The target was a Nudix hydrolase domain-containing protein from Actinomycetes.

Target sequence: MEPLAAEVWVIDPACTHVLLVRHRWRGWVPPGGKVEPGETPRAAASRELVEETGVWAELLPVPAAVSVRSYRADWSPTLGLSYAAIVDRDVPLDGQSGQPPRWFDLGEEWESVFPEDRGRIRAHVRRLAAGRSGAAC

Starting nanobody, numbered sequentially along the chain: QLQLVESGGGLVQPGGSLRLSCEASGFTFSEPGTYWYRQAPGKQRELVAFIAFNDYTRYADSVKGRFTISRDNAKNTVYLQMNSLRPEDTAIYYCAKLVMINGIAFAYWGKGTPVTVSS

Predicted complex (target, then binder):
Amino acid sequence: MEPLAAEVWVIDPACTHVLLVRHRWRGWVPPGGKVEPGETPRAAASRELVEETGVWAELLPVPAAVSVRSYRADWSPTLGLSYAAIVDRDVPLDGQSGQPPRWFDLGEEWESVFPEDRGRIRAHVRRLAAGRSGAAC
Amino acid sequence: QLQLVESGGGLVQPGGSLRLSCEASGFTFSEPGTYWYRQAPGKQRELVAFIAFNDYTRYADSVKGRFTISRDNAKNTVYLQMNSLRPEDTAIYYCAKLVMINGIAFAYWGKGTPVTVSS
Repeated sequence: MEPLAAEVWVIDPACTHVLLVRHRWRGWVPPGGKVEPGETPRAAASRELVEETGVWAELLPVPAAVSVRSYRADWSPTLGLSYAAIVDRDVPLDGQSGQPPRWFDLGEEWESVFPEDRGRIRAHVRRLAAGRSGAAC
Repeated sequence: QLQLVESGGGLVQPGGSLRLSCEASGFTFSEPGTYWYRQAPGKQRELVAFIAFNDYTRYADSVKGRFTISRDNAKNTVYLQMNSLRPEDTAIYYCAKLVMINGIAFAYWGKGTPVTVSS
């Protein structure tokens, strides 16, 4: 059975910030986690978003990105789907134990075992800005 | 029209109980979560409890074991059962939901219901 994960890039309406959660080992990462048996990646992304940040929002219809990462204890690769959602910066946040979720400016760097995430998110934001309007910047 | 109407607040002695209700109407958001927040005079608004569409719940540490959030989807109502009330629970209690406007999630707040806990 192939490991599958899903996450959400939560972007503000101005497309300048992303909402991240603090992971003990991985640093600041998008809210997300494992896709459970019988669950679609889209459903898993929404569930993880609510569980980790208290935010419920409709995800954009097409995944923003796909990745393959090796971060499990046995080093097996995990296929990851990254969805996006546009959320006002003033919505209430409620993080899981330890650390509240935080908005990061896309122009700043943050501590993460996935340093490429900032570039991937910025590229997606540029695609939203270049495409048709509606939900995004 | 979107409406969130809180009710059930009032004056109660320490150790007493109240049940707050948040009745929602006009929300087309298929799976909204519902938040309870409170604001005491001179303090910032703080989260009390949250319930997701799948009955996942979270509570502020200060109310765990005393407050219970629940919902009745047939009535579009979320409840906050508050037991073992203390003077520090005195606040205006607000319910909130996230609403989608043009694909953007915003917070929508009720008007609040006051709760006073005093002897």

Computation, not measurement, supplied every structure and every verdict on whether a change helped, hurt or made no difference to binding.

The first variant combined F29W in CDR1 with I104W in CDR3. Phe29 had no consistent contact with the target, while Ile104 lay against target Pro13 and Ile86. Predicted affinity fell sharply, and the starting design remained the parent. The model could not place the variant reliably. Tryptophan may have been too large for the space around position 104, though neither mutation was tested alone.

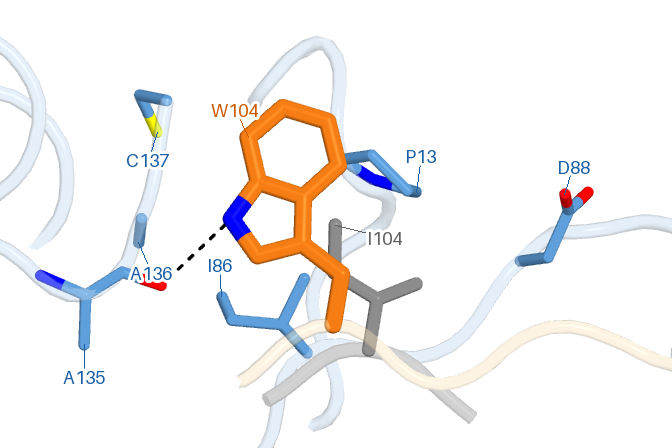
I104W near target Pro13, Ile86 and Asp88, with the old side chain in gray, the new one in orange and target residues in blue. These views use one predicted model apiece and draw its polar contacts as dashes; the text follows the consensus of the predictions, so the two can differ.

Next came F50R and Y56R in CDR2, where Phe50 touched target Val50 and Tyr56 touched target Glu51. This variant ranked far worse and was discarded. No dependable complex emerged. Arginine can pair with glutamate, but any such benefit was presumably outweighed by trading aromatic packing surfaces for neighboring positive charges.

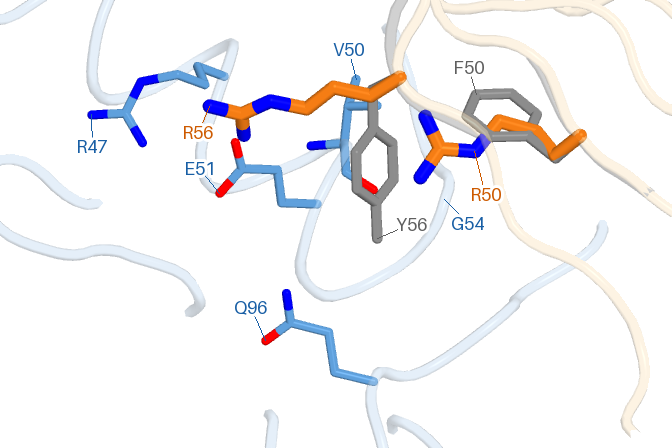
F50R and Y56R laid onto the parent's pose, near target Arg47, Val50 and Glu51.

M100L, A105T and F106Y all fell in CDR3. Met100 rested on target Ala57 and Glu58, and Phe106 on target Asp88. Ala105 touched target Val87 and was hydrogen-bonded, backbone to backbone, with Ile86 and Asp88. Computed binding went up, making this the new parent. Leu100 kept the Glu58 contact, and Thr105 and Tyr106 kept their predecessors' partners, so the contacts did not explain the gain. Threonine favors an extended backbone and may have steadied the strand-like pairing.

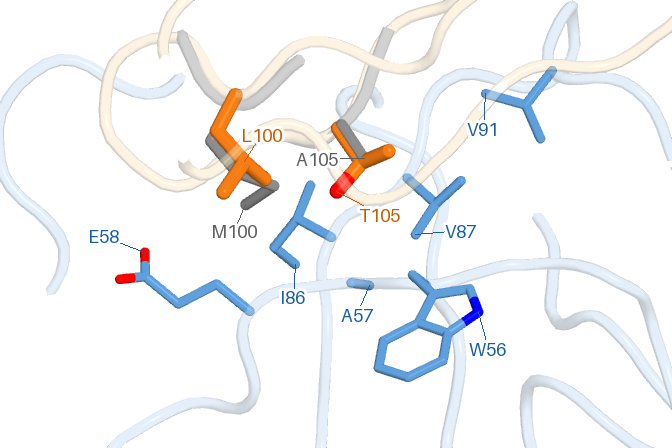
A105T and M100L beside target Ala57, Glu58, Ile86 and Val87.

F53V, R58V and A107F were then made together. Phe53 lay on target Trp56 and Ala107 on target Val91, while Arg58 formed a salt bridge with target Asp94 and hydrogen bonds to the backbone of Glu51 and Asp94. By the model, the variant was much less likely to bind, and it was dropped. Its position on the target was uncertain. Valine cannot supply arginine's polar interactions, and a ring at 107 may have crowded the interface.

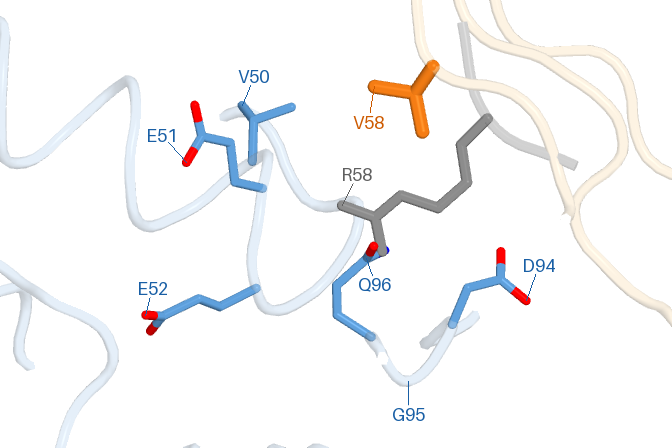
R58V among target Glu51, Asp94, Gly95 and Gln96.

Another variant carried R58F, L100M and A107L, replacing the arginine paired with target Asp94, the leucine on target Glu58 and the alanine on target Val91. It ranked far below the parent and gave no trustworthy structure. Methionine had been compatible with the starting complex, so suspicion fell mainly on the lost charge at 58 and the added bulk at 107.

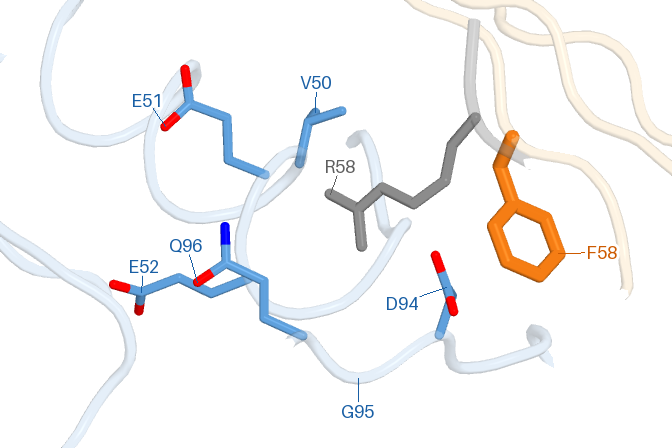
R58F with target Val50, Glu51, Asp94 and Gln96.

I104V and A107Y shortened the side chain against target Pro13 and Ile86 and enlarged the one against target Val91. Computed binding went down steeply, so the parent stayed. There was no reliable pose to inspect. Because binder Arg58 was intact this time, the result added weight to the idea that position 107 had little room, although the smaller valine could also have contributed.

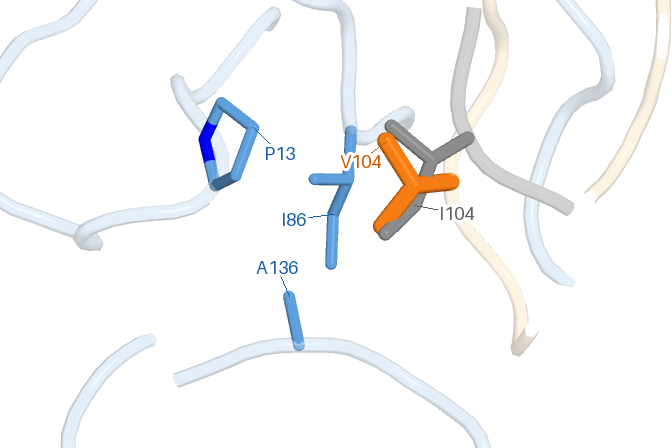
I104V beside target Pro13, Ile86 and Ala136.

Y35R was paired with A107R. Tyr35 hydrogen-bonded to the backbone of target Gly54 and lay against both Gly54 and Pro92, and Ala107 contacted target Val91. The ranking was much worse, and neither mutation was kept. The model found no convincing arrangement, plausibly because both arginines faced largely nonpolar surface with little to offset the cost of burying a charge.

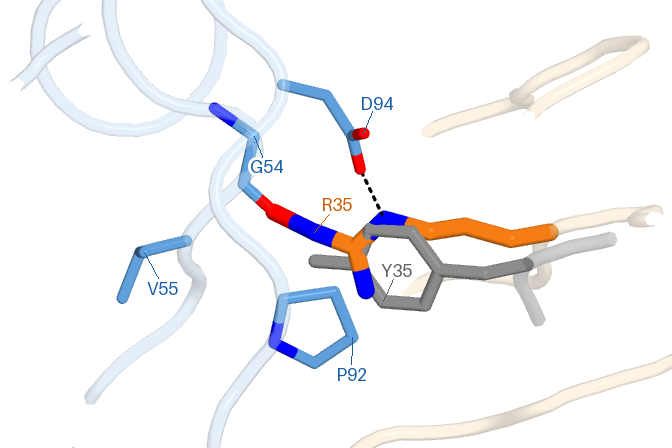
Y35R near target Gly54, Val55 and Pro92.

S30I, A52L and L98A changed a position in each CDR. Ser30 had no regular partner, Ala52 touched target Trp56, and Leu98 touched target Trp56 and Val91. Predicted affinity rose substantially, and the variant became the parent. Leu52 now reached target Val50, while Ile30 and Ala98 made no lasting contact. Elsewhere, binder Phe50 gained packing against target Asp94, and framework Trp109 gained a hydrogen bond to the backbone of target Asp90. Binder Tyr35 and Arg58 lost their packing on target Gly54 and Asp94, respectively. Removing bulk at 98 while adding it at 52 may have let the nanobody seat better, but the contributions could not be separated.

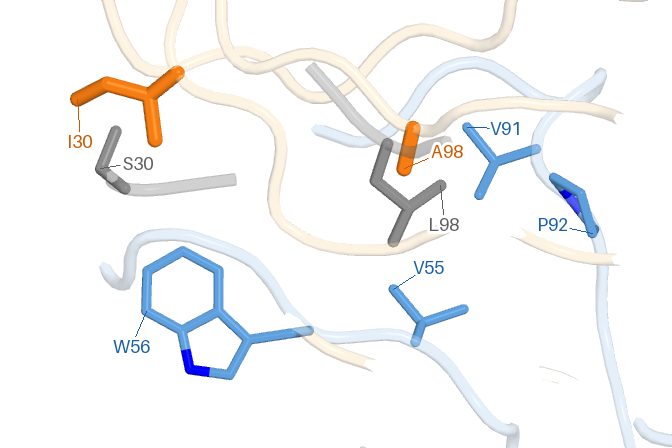
L98A and S30I, shown with target Val55, Trp56, Val91 and Pro92.

E31D and P32L altered adjacent CDR1 residues. In this parent Glu31 made no persistent contact, and Pro32 sat against target Trp56. The variant ranked better and took over as parent. Asp31 remained unengaged, Leu32 stayed on Trp56, and binder Thr105 gained a hydrogen bond to that tryptophan's backbone. Leucine may have covered the indole better, or losing the proline may have relaxed the loop.

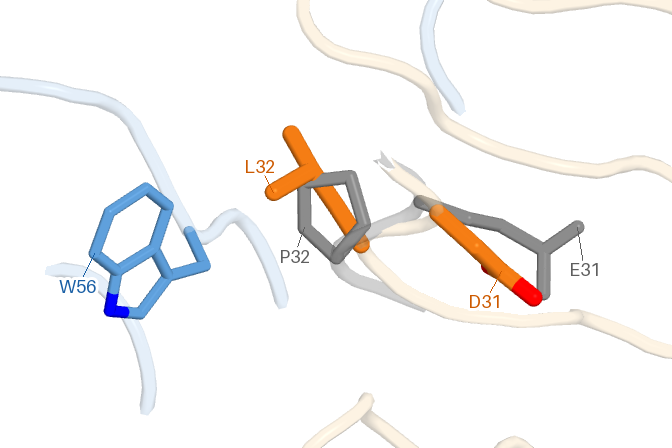
P32L and E31D with target Trp56.

L32I, F50S and Y106W followed. Leu32 contacted target Trp56, Phe50 spanned target Gly54 and Asp94, and Tyr106 leaned on target Asp88. Predicted affinity dropped a long way, and the parent was retained. Ile32 still met Trp56, but Ser50 no longer reached the target, and Trp106 added target Pro13. Binder Ala107 picked up contacts with target Asp88 and Asp90, while binder Thr105 left target Val91 and binder Trp109 lost a hydrogen bond to Asp90. A gap at 50 and a displaced CDR3 were both plausible costs.

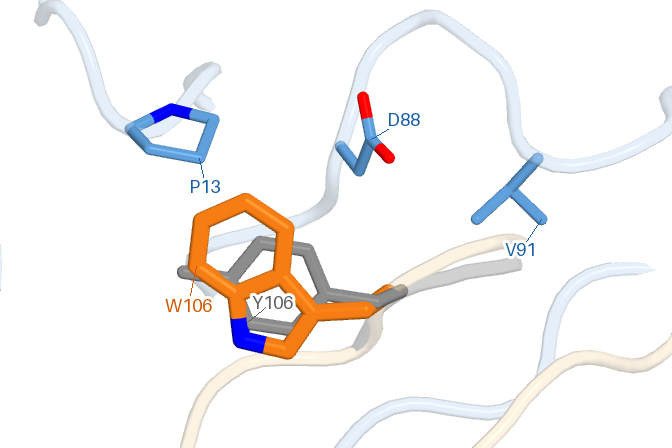
Y106W beside target Pro13, Asp88 and Val91.

L32W and L100K, at residues touching target Trp56 and Glu58, were combined with R58T. Arg58 at this stage hydrogen-bonded to the backbone of target Val50 and Glu51, lay along Glu51 and Gln96, and bridged to Asp94. The model judged the variant less likely to bind, and it was set aside. Trp32 stayed on target Trp56 and Lys100 formed a salt bridge with target Glu58, but Thr58 only grazed target Asp94. Binder Thr105 also lost its hold on target Trp56 and Val91. The new ion pair apparently did not repay these losses.

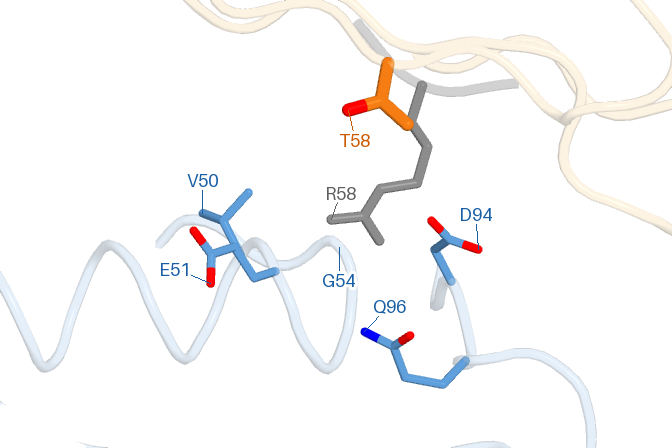
R58T among target Val50, Glu51, Asp94 and Gln96.

The next variant contained Y35P, F50H and A96L. Tyr35 bonded to the backbone of target Gly54 and touched Pro92, Phe50 covered target Gly54 and Asp94, and Ala96 just brushed target Pro92. It ranked much worse and was not kept. Leu96 did settle against Pro92, but Pro35 lost the target and His50 scarcely reached Gly54. Hydrogen bonds from framework Tyr37 and Trp109 to target Leu93 and Asp90 also disappeared. The large aromatics probably supported this whole face, and proline may additionally have distorted its strand.

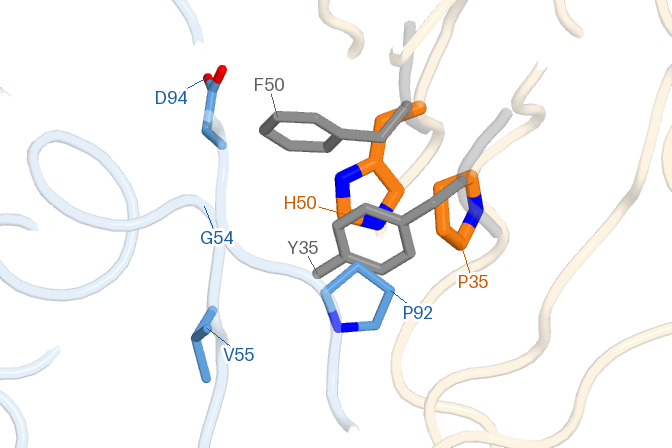
Y35P and F50H near target Gly54, Pro92 and Asp94.

Y59N, A96G and Y106W changed a tyrosine with no stable target contact, the alanine at the edge of target Pro92 and the tyrosine on target Asp88. Computed binding went far down, leaving the parent in place. Asn59 and Gly96 had no steady partners, and Trp106 again reached target Pro13 as well as Asp88. Binder Thr105 lost target Trp56 and Val91, and binder Trp109 lost a hydrogen bond to target Asp90. Similar losses in both Trp106 variants suggested that the larger ring disturbed the loop, though glycine could also have loosened its base.

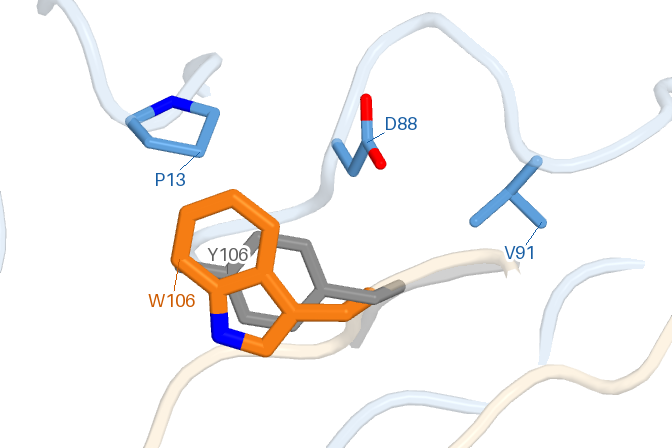
Y106W with target Pro13, Asp88 and Val91.

L100M and Y106F restored the starting residues at the positions touching target Glu58 and Asp88. By the model, binding became far less likely, and the reversions were rejected. Both residues kept those partners, and Met100 added target Trp56. However, binder Thr105 lost its bond to the Trp56 backbone and its contact with target Val91, and binder Arg58 stopped packing against target Glu51. Leu100, Tyr106 or both therefore seemed to matter, perhaps by positioning the loop.

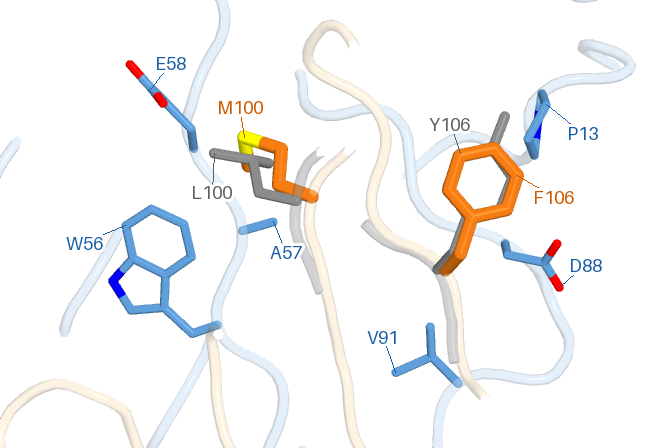
Y106F and L100M near target Trp56, Glu58 and Asp88.

Y35K, R58K and T105E came together. Tyr35 engaged target Gly54 and Pro92, Arg58 linked the target's Val50 and Glu51 backbone to Asp94, and Thr105 bonded to the target backbone at Trp56, Ile86 and Asp88 while touching Val87 and Val91. The variant ranked far worse and was dropped, with no credible complex predicted. Glutamate probably suited the valine-lined site poorly, and lysine reproduces neither tyrosine's ring nor arginine's spread of hydrogen bond donors.

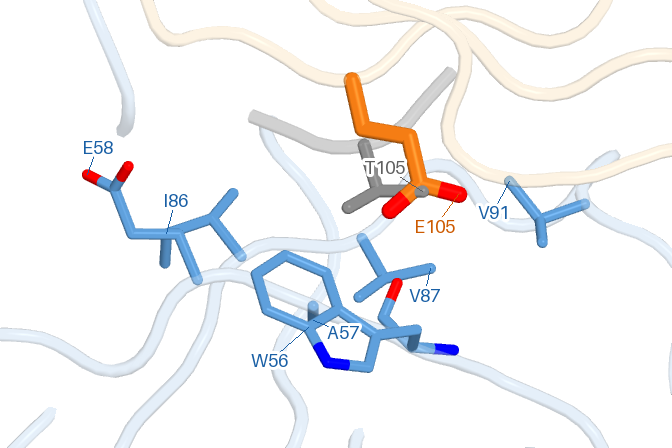
T105E laid onto the parent's pose, among target Trp56, Ile86, Val87 and Val91.

In the variant with D55G, T105P and Y106F, the residues replaced were an aspartate without a consistent partner, the threonine paired with target Ile86 and Asp88, and the tyrosine on Asp88. Predicted affinity fell heavily, and the parent stood. The model could not settle on a binding mode. Proline lacks a backbone amide hydrogen, so it likely broke the pairing at 105, although the other mutations may have added to the damage.

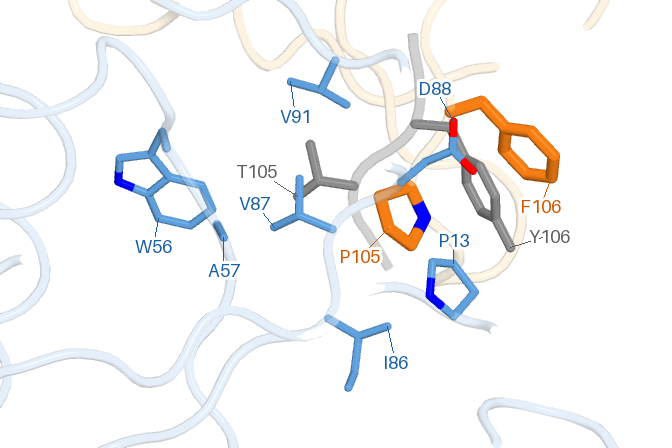
T105P and Y106F laid onto the parent's pose, beside target Ile86, Val87 and Asp88.

L32I and F53P changed residues that both lay on target Trp56, and Y106F changed the one on target Asp88. Computed binding went down markedly. Ile32 and Phe106 kept their partners, but Pro53 lost Trp56. Binder Phe50 gained target Val50, while hydrogen bonds from binder Thr105 and Trp109 to target Trp56 and Asp90 were lost. Uncovering the tryptophan was a likely cost, though Y106F had also appeared in other poorly ranked variants.

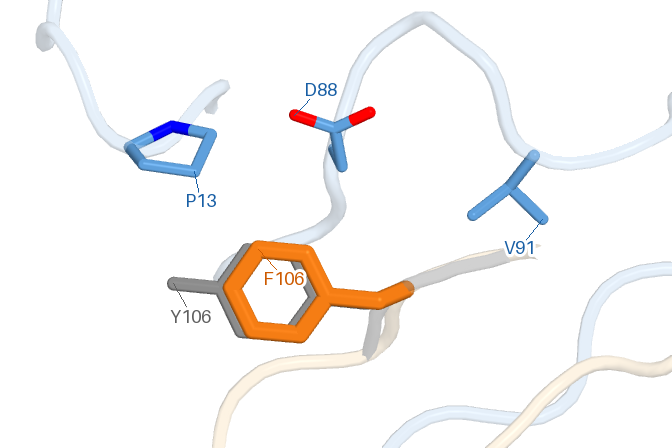
Y106F beside target Pro13, Asp88 and Val91.

The best design overall was the parent produced by E31D and P32L, which also carried S30I, A52L, L98A, M100L, A105T and F106Y. It ranked far better than the starting nanobody, and its interface was predicted with confidence.

Final sequence: QLQLVESGGGLVQPGGSLRLSCEASGFTFIDLGTYWYRQAPGKQRELVAFILFNDYTRYADSVKGRFTISRDNAKNTVYLQMNSLRPEDTAIYYCAKAVLINGITYAYWGKGTPVTVSS

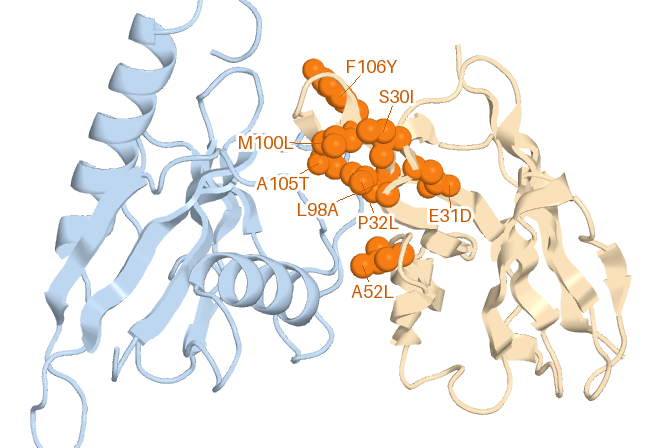
The final complex, with the target in pale blue, the binder in pale orange and side chains that differ from the start as orange spheres.

Taken together, the predictions favored a CDR3 that paired its backbone with target Ile86 and Asp88. Threonine suited binder position 105, where it could touch target Val87 and Val91 and hydrogen-bond to the Trp56 backbone. Around it, the preferred binder residues were Leu100, Ile104 and Tyr106, with small alanines at 98 and 107.

Beyond that loop, the model favored hydrophobic cover for target Trp56 from binder Leu32 and Phe53, and for target Val50 from binder Leu52 and Tyr56. The binder's aromatic Tyr35, Tyr37, Phe50 and Trp109 supplied packing and hydrogen bonds across target Gly54 and the loop from Asp90 to Asp94. Arginine was preferred at binder position 58, where it reached both the target backbone and the charge of Asp94.

The predictions argued against bulk at binder position 107, charge at 35, 50 or 105, proline at 35, 53 or 105, and replacing Arg58 or Tyr106, although each of these lessons rested on combined mutations. An added contact or salt bridge was no guarantee of higher predicted affinity, particularly when binder Thr105 or Trp109 lost hydrogen bonds in the same variant.